# Side-chain swaps in a nanobody against fruit fly acylphosphatase

A leucine on a strand of the target, acylphosphatase from Drosophilinae, sat where two nanobody loops met: CDR3 paired with its backbone while a CDR2 tyrosine leaned against it. All structures and outcomes here came from a structural model, so they are plausible predictions that no experiment has checked.

Target sequence: MGIPDIRQLVTLDFEVYGHVQGLNLTKDTRDRCTKAGITGWVKNSKAGTIVGKMQGPKEEVEKMVTWLSSEGSPGCQIDRCELRNQGNLSRLDYKDFAIRF

Starting nanobody: QVQLVESGGGLVQAGGSLRLSCAASGSTSSINAMGWYRQAPGKQRELVAAITTYDYTIYADSVKGRFTISRGNAKNTVYLQMNSLSVEDTAVYYCAALASPVVILTKSEKDYNYWGQGTQVTVSS

Predicted starting complex, target first:
């Protein structure tokens, strides 16, 4: 609790497959990431997936990956989550978490 | 080709703990996720837990908080620490590996390319 937030920052790109569009997943992802101090973006893809980039404290990004991979927003049926460009960061590249179109 | 060898199964009393190990050998360079499935008699095989090479994880709801998947220092080894075991955890436990050009975290058993022969876990009351 009294520990300063010096946690390792991480980055990844994600793509979520399944029945995942039209169910507020992009909105819920933005809201959860914003609360968690995660920056980046998310959008609906033409392929019917949800795609995006997350950057933030390692533990918070891990929680988001688990949620996107198994649960998602109410009504979502998650088949799988593909992760790309995973790595460590010394600083965040984004100031907020935004929905893109 | 990839070979997966499970170990650590056995008989344990309810409330006890057990640790399963799985070692991968062969052409392992494209393995990006490993996991554990289980199959109880008369039931379909189900995911227990999976972990990626970057340590991202998923768990079945029935084991969250009791089981922990982890990777060993030898990169092609995974462990399943099983605590607070109950009779409902009795099953054959299978190690599975996913070889793919991308890292995939999935509950779908059809995505896993390689499977071990299984190790029996029996929880007695």
């Amino acid at each position: 609790m009294g520990i300063p937030d010096i946690r390792q920052l991480v980055t990844l790109d994600f793509e979520v497959y399944g029945h995942v569009q039209g169910l507020n997943l992009t909105k819920d992802t933005r809201d959860r990431c914003t609360k968690a101090g995660i920056t980046g973006w998310v959008k609906n893809s033409k392929a019917g997936t949800i795609v995006g980039k997350m950057q933030g404290p390692k533990e918070e990004v891990e929680k988001m990956v688990t949620w996107l991979s198994s649960e998602g927003s109410p009504g979502c049926q998650i088949d799988r989550c593909e992760l790309r460009n995973q790595g460590n960061l010394s600083r965040l590249d984004y100031k907020d978490f935004a929905i893109r179109f | 080709q990839v070979q997966l060898v499970e170990s650590g199964g056995g008989l344990v009393q309810a409330g006890g703990s057990l640790r399963l190990s799985c070692a991968a050998s062969g052409s392992t360079s494209s393995i990006n996720a490993m996991g554990w499935y289980r199959q109880a008699p008369g039931k379909q095989r189900e995911l227990v837990a999976a972990i990626t090479t970057y340590d991202y994880t998923i768990y079945a709801d029935s084991v969250k908080g009791r089981f922990t998947i982890s990777r060993g220092n030898a990169k092609n080894t995974v462990y399943l620490q099983m605590n607070s075991l109950s009779v409902e955890d009795t099953a054959v436990y299978y190690c599975a590996a996913l070889a793919s050009p991308v890292v995939i975290l999935t509950k779908s058993e059809k995505d896993y390319n390689y499977w071990g022969q299984g190790t029996q876990v029996t929880v007695s009351s």

Numbering runs sequentially along each chain, not by an antibody scheme. Swaps were always in the binder, and each variant was compared with the parent sequence, meaning the best design up to that point.

## Y56F

Binder Y56 in CDR2 rested against target L12, V61, E62, V65 and L83. Phenylalanine scored below the parent sequence. The ring traded target V65 and L83 for V10 and Q86, suggesting that the hydroxyl helped position it.

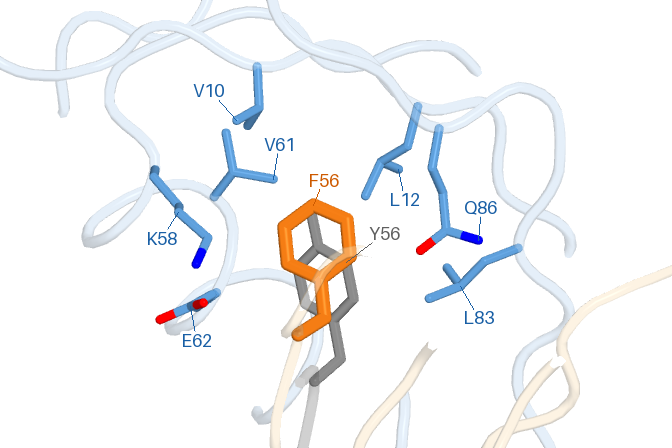
Y56F, with the old side chain gray, the new one orange, and target residues including V10, L12, V61 and E62 blue. The close-ups each come from a single predicted structure, whose polar contacts are dashed; the discussion ignores those that don't recur across predictions.

## I31V

Binder I31 in CDR1 had no lasting contact with the target. The calculation favored valine, which was carried forward. V31 made no steady contact either, but binder K107 gained a hydrogen bond to the target S70 backbone, so the benefit was presumably indirect.

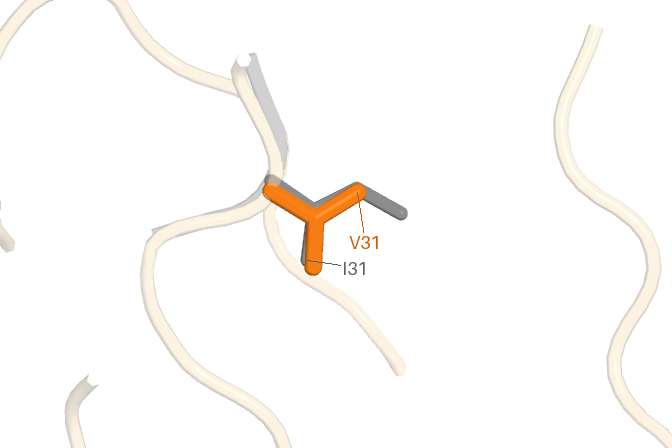
I31V, with no target residue near enough to draw.

## T53I+K107R+S108K

Binder T53 in CDR2 had no steady partner. In CDR3, K107 lay against target S70 and bonded to its backbone, while S108 grazed target D79. The combination was a predicted gain and became the parent sequence.

K108 formed a salt bridge with target D79, R107 hydrogen-bonded to target S70, and binder Y54 reached target L83, while I53 stayed out of contact. Charge pairing plausibly helped, though no swap could be credited alone.

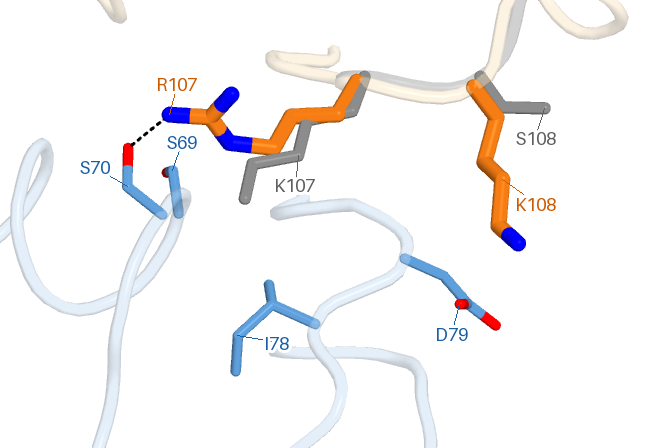
K107R+S108K beside target S69, S70, I78 and D79.

## V103I

Binder V103 in CDR3 touched target L83 and paired with it backbone to backbone. Isoleucine was disfavored by the calculation. Both interactions survived, binder R107 gained a backbone bond to target D79, and binder Y54 left target L83. The extra carbon found no new partner, but the contacts offered no clear explanation.

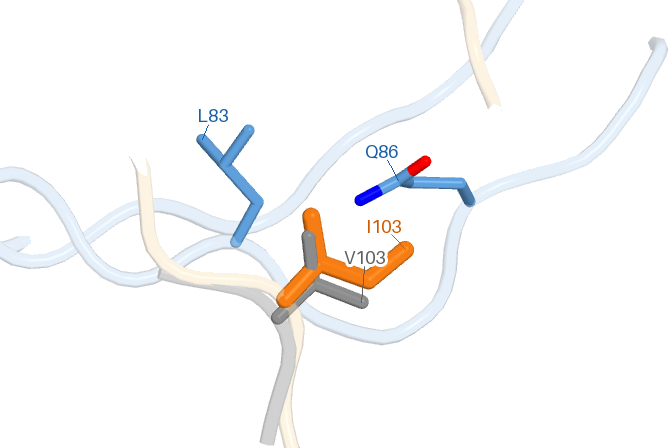
V103I near target L83 and Q86.

## R107L

Binder R107 lay against target S70 and hydrogen-bonded to it. Leucine brought a large predicted loss. It held no steady contact, and binder Y56 lost target V61. A shorter, nonpolar side chain probably had little to offer this polar end of the helix.

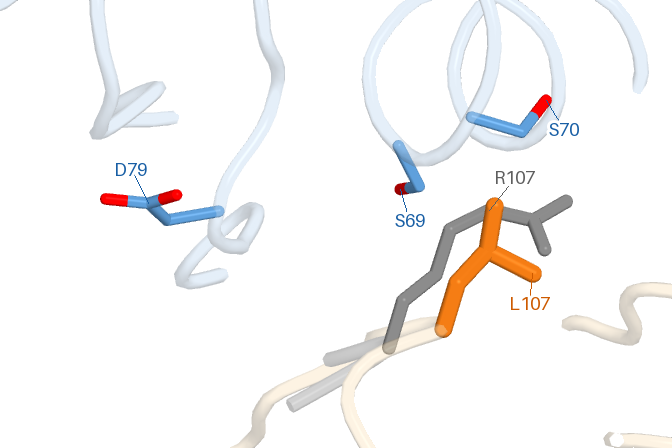
R107L with target S69, S70 and D79.

## Y54A

Binder Y54 in CDR2 covered target L83 and Q86. By the model, the alanine variant was much less likely to bind. A54 only brushed target E62 and Q86, so a methyl group apparently could not replace the ring's broad surface.

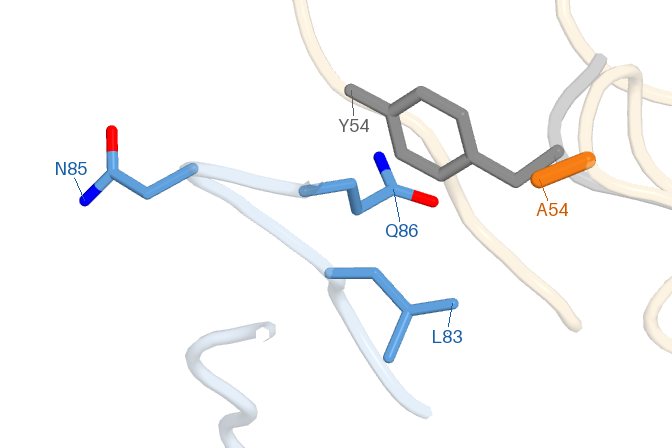
Y54A beside target L83, N85 and Q86.

## S30G+V103I+R107K

Binder S30 in CDR1 had no stable contact, V103 paired with target L83, and R107 bonded to target S70. This variant scored below the parent sequence. I103 kept its pairing and G30 stayed unengaged, while K107 touched target S70 without the hydrogen bond. V103I had been disfavored alone and may have contributed here too.

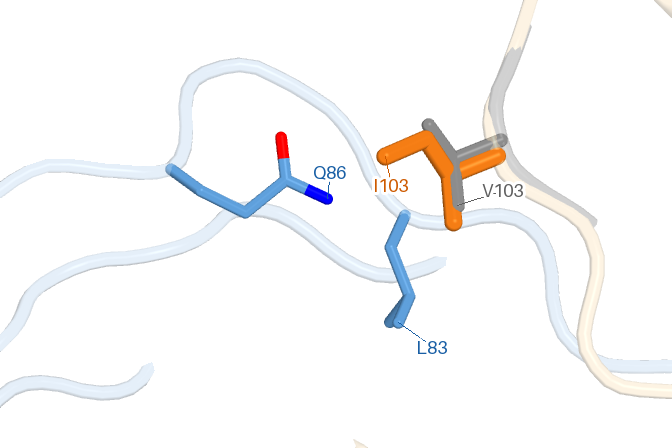
V103I with target L83 and Q86.

## Y56F in the updated parent sequence

Binder Y56 now touched target Q86 as well as L12, V61, E62, V65 and L83. In this background, phenylalanine was predicted to be severely damaging. It lost only target Q86, though binder T106 also lost its bond to the target D79 backbone. Removing the hydroxyl may have altered how the whole binder sat.

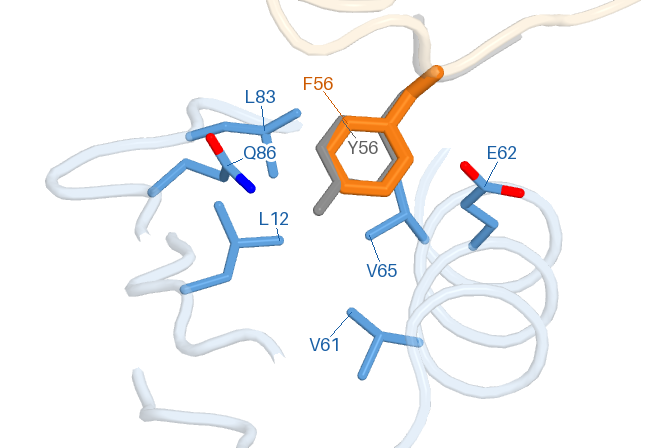
Y56F among target L12, V61, E62, V65, L83 and Q86.

## Y56N

The same binder tyrosine spanned a largely hydrophobic patch between the target's helix and strands. Asparagine scored far below it. N56 retained only target V65, and binder Y54, I58 and R107 lost interactions too. A small polar amide was probably unable to fill the patch.

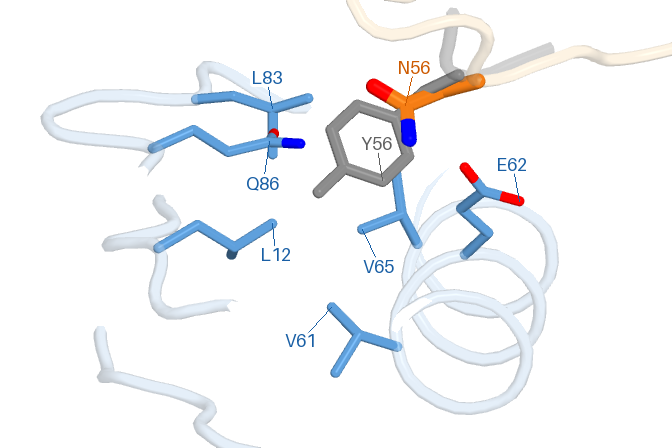
Y56N with target L12, V61, E62, V65, L83 and Q86.

## Y56H

Histidine replaced binder Y56, whose reach extended to target L12 and V61. The calculation strongly disfavored it. H56 hydrogen-bonded to target Q86 and kept E62, V65 and L83, but lost L12 and V61. The new bond seemingly could not repay the missing hydrophobic contact.

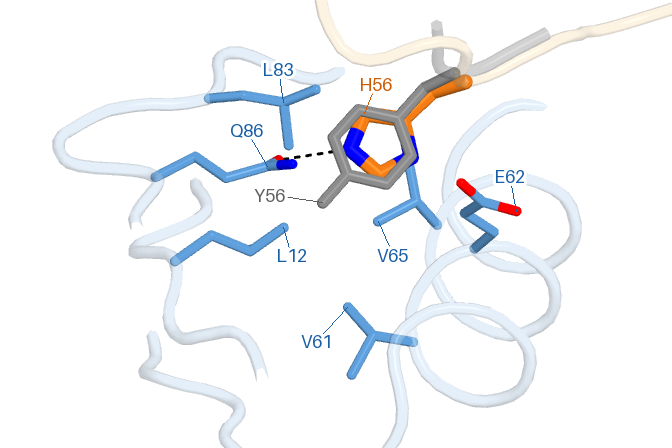
Y56H near target L12, V61, E62, V65, L83 and Q86.

## Y54H+V103Y+D111Q

Binder Y54 touched target L83 and Q86, V103 paired with target L83, and D111 in CDR3 skimmed target R80. Together the swaps produced a large predicted loss. H54 bonded to target Q86 but left L83, Y103 and Q111 found no new partners, and binder R107 lost its bond to target S70. The smaller ring at 54 was one possible cause, but it was not isolated.

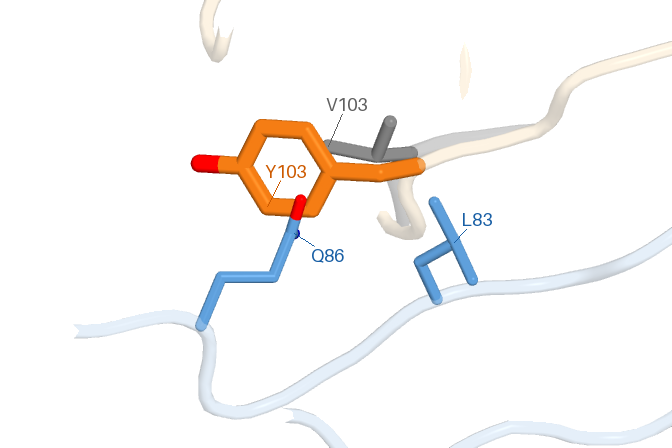
V103Y beside target L83 and Q86.

## I104N

Binder I104 in CDR3 leaned on target R80. Asparagine made binding much less likely, by the model. N104 only grazed target R80, C81 and E82, and binder V103 lost its packing against target L83. Arginine has a hydrocarbon stem, which probably suited a nonpolar neighbor better.

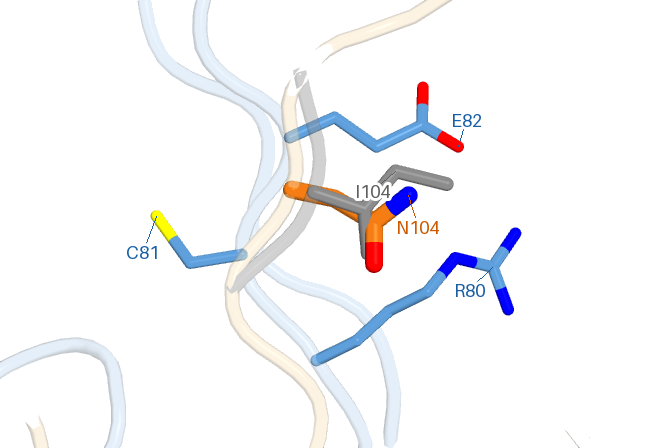
I104N along target R80, C81 and E82.

## Y54E

The ring of binder Y54 lay across target L83 and Q86. Glutamate was predicted to be highly damaging. It hydrogen-bonded to target Q86 but lost L83, and binder V102 left target E82. Taken with Y54A, this suggested that a broad ring mattered more than a polar bond.

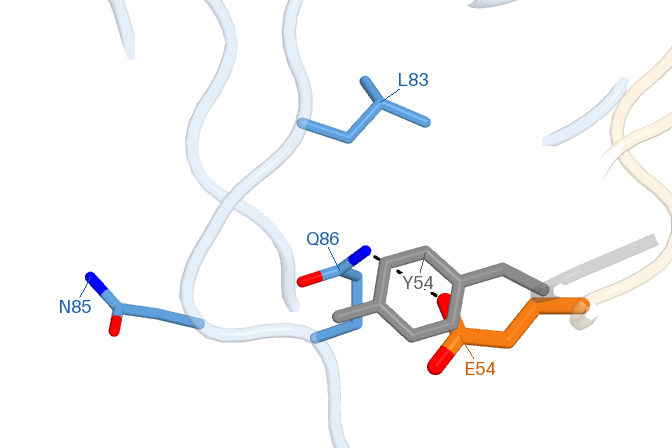
Y54E near target L83, N85 and Q86.

## Y56F+L105F+R107Q

Binder Y56 filled the hydrophobic patch, L105 in CDR3 touched target S69 and paired with the C81 backbone, and R107 bonded to target S70. The variant scored about level with the parent sequence and was not adopted.

F105 kept the backbone bond and moved onto target V65 and T66. F56 left target V65 and Q86 and reached K58, Q107 made only glancing contact, and binder T57 switched its backbone bond from target T66 to E62. This rearrangement may have offset the cost of Y56F.

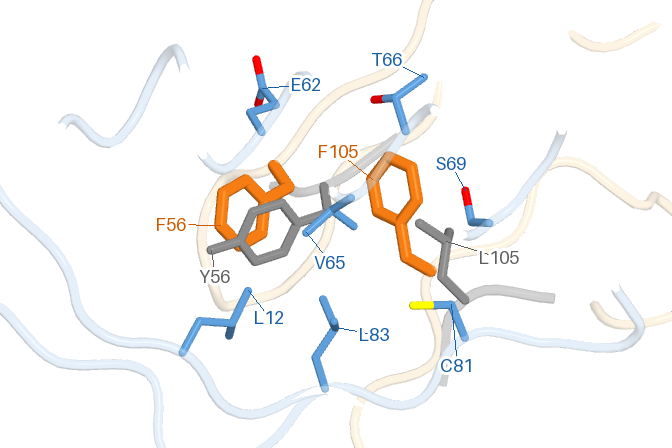
Y56F+L105F with target L12, E62, V65, T66, S69, C81 and L83.

## K108H

Binder K108 held a salt bridge to target D79. Histidine was predicted to be tolerated, with little change, and lysine stayed. H108 still touched target D79 without the bridge, implying that the charge pair was dispensable.

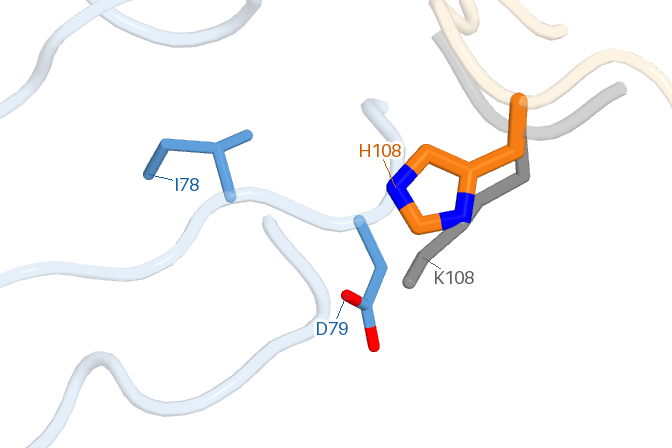
K108H beside target I78 and D79.

## D111F

Binder D111 made only faint contact with target R80. Phenylalanine was predicted to be advantageous and joined the parent sequence. F111 settled against target D79 and R80. Binder I58 shifted from target S69 to T66, while binder Y54 lost target L83 and binder R107 lost its hydrogen bond to target S70. Added packing probably helped, as might removing a negative charge near target D79.

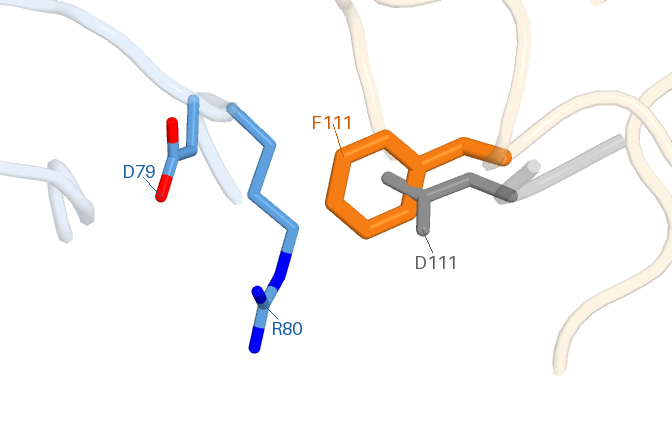
D111F with target D79 and R80.

## I104L+L105I+R107G

Binder I104, L105 and R107 rested on target R80, S69 and S70, respectively. The variant scored far below the parent sequence. L104 added target E82 and I105 kept the backbone bond to target C81, but these positions no longer held target S69 or S70. Loss of that helix contact was a plausible cause, although the swaps were not separated.

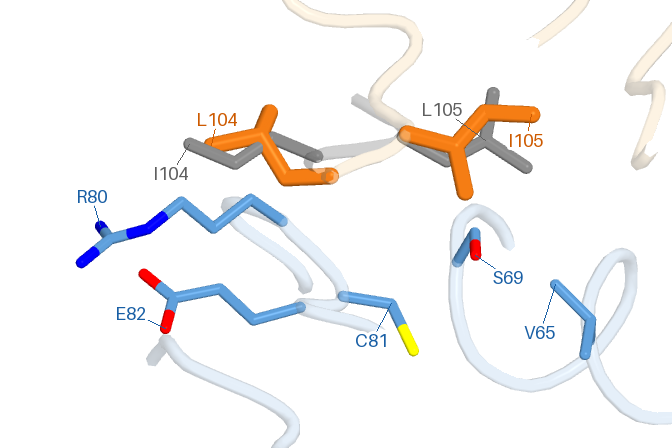
I104L+L105I near target V65, S69, R80, C81 and E82.

## K110R

Binder K110 in CDR3 had no persistent target contact. The calculation was essentially indifferent to arginine, so lysine remained. R110 did form a salt bridge with target D79, but such surface pairs often barely repay the cost of displacing water.

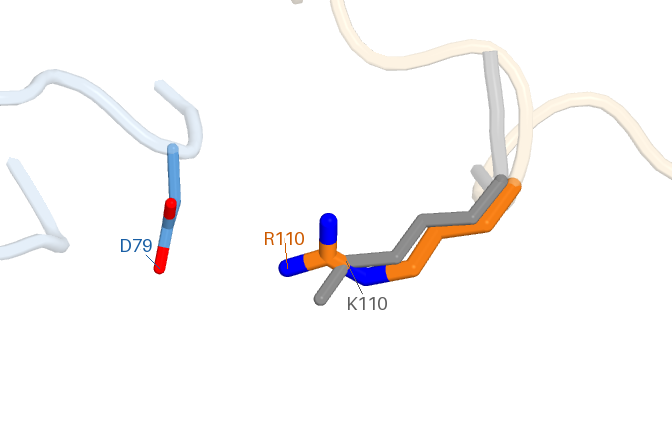
K110R beside target D79.

## Y56L

Binder Y56 still contacted target L12, V61, E62, V65, L83 and Q86. Leucine gave a predicted loss. It kept target E62, V65 and L83 but missed the rest, while binder Y54 regained target L83. Hydrophobicity without tyrosine's reach appeared insufficient.

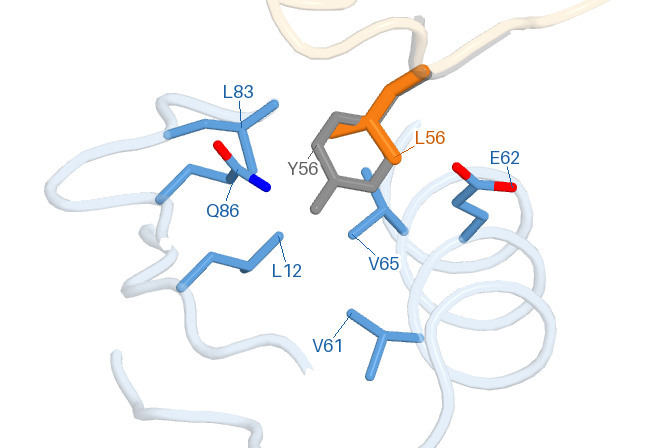
Y56L among target L12, V61, E62, V65, L83 and Q86.

## The resulting design

The best design carried I31V+T53I+K107R+S108K+D111F. It scored far above the starting nanobody, and its interface was predicted with confidence.

Final sequence: QVQLVESGGGLVQAGGSLRLSCAASGSTSSVNAMGWYRQAPGKQRELVAAITIYDYTIYADSVKGRFTISRGNAKNTVYLQMNSLSVEDTAVYYCAALASPVVILTRKEKFYNYWGQGTQVTVSS

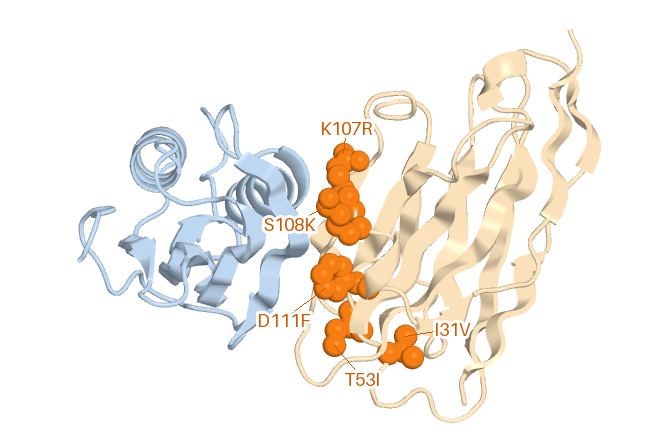
The final complex, with the target pale blue, the binder pale orange, and side chains that differ from the start as orange spheres.

## What this target wanted from a binder

The predictions favored tyrosines in CDR2: Y56 across target L12, V61, V65 and L83, and Y54 against target Q86. In CDR3 they favored keeping V103 and L105, whose backbones paired with target L83 and C81, with nonpolar I104 and aromatic F111 against target R80. A long polar side chain at binder 107, preferably arginine, suited target S70. Valine was preferred at binder 31, away from direct contact.

The swaps to avoid, by the model, were smaller side chains at binder 54 or 56, a bulkier one at 103, asparagine at 104 and leucine at 107. Even Y56F was tolerated only alongside L105F+R107Q. New hydrogen bonds to target Q86 did not rescue a lost tyrosine, and salt bridges to target D79 made little difference, so the predictions favored broad, well-placed packing over extra polar links.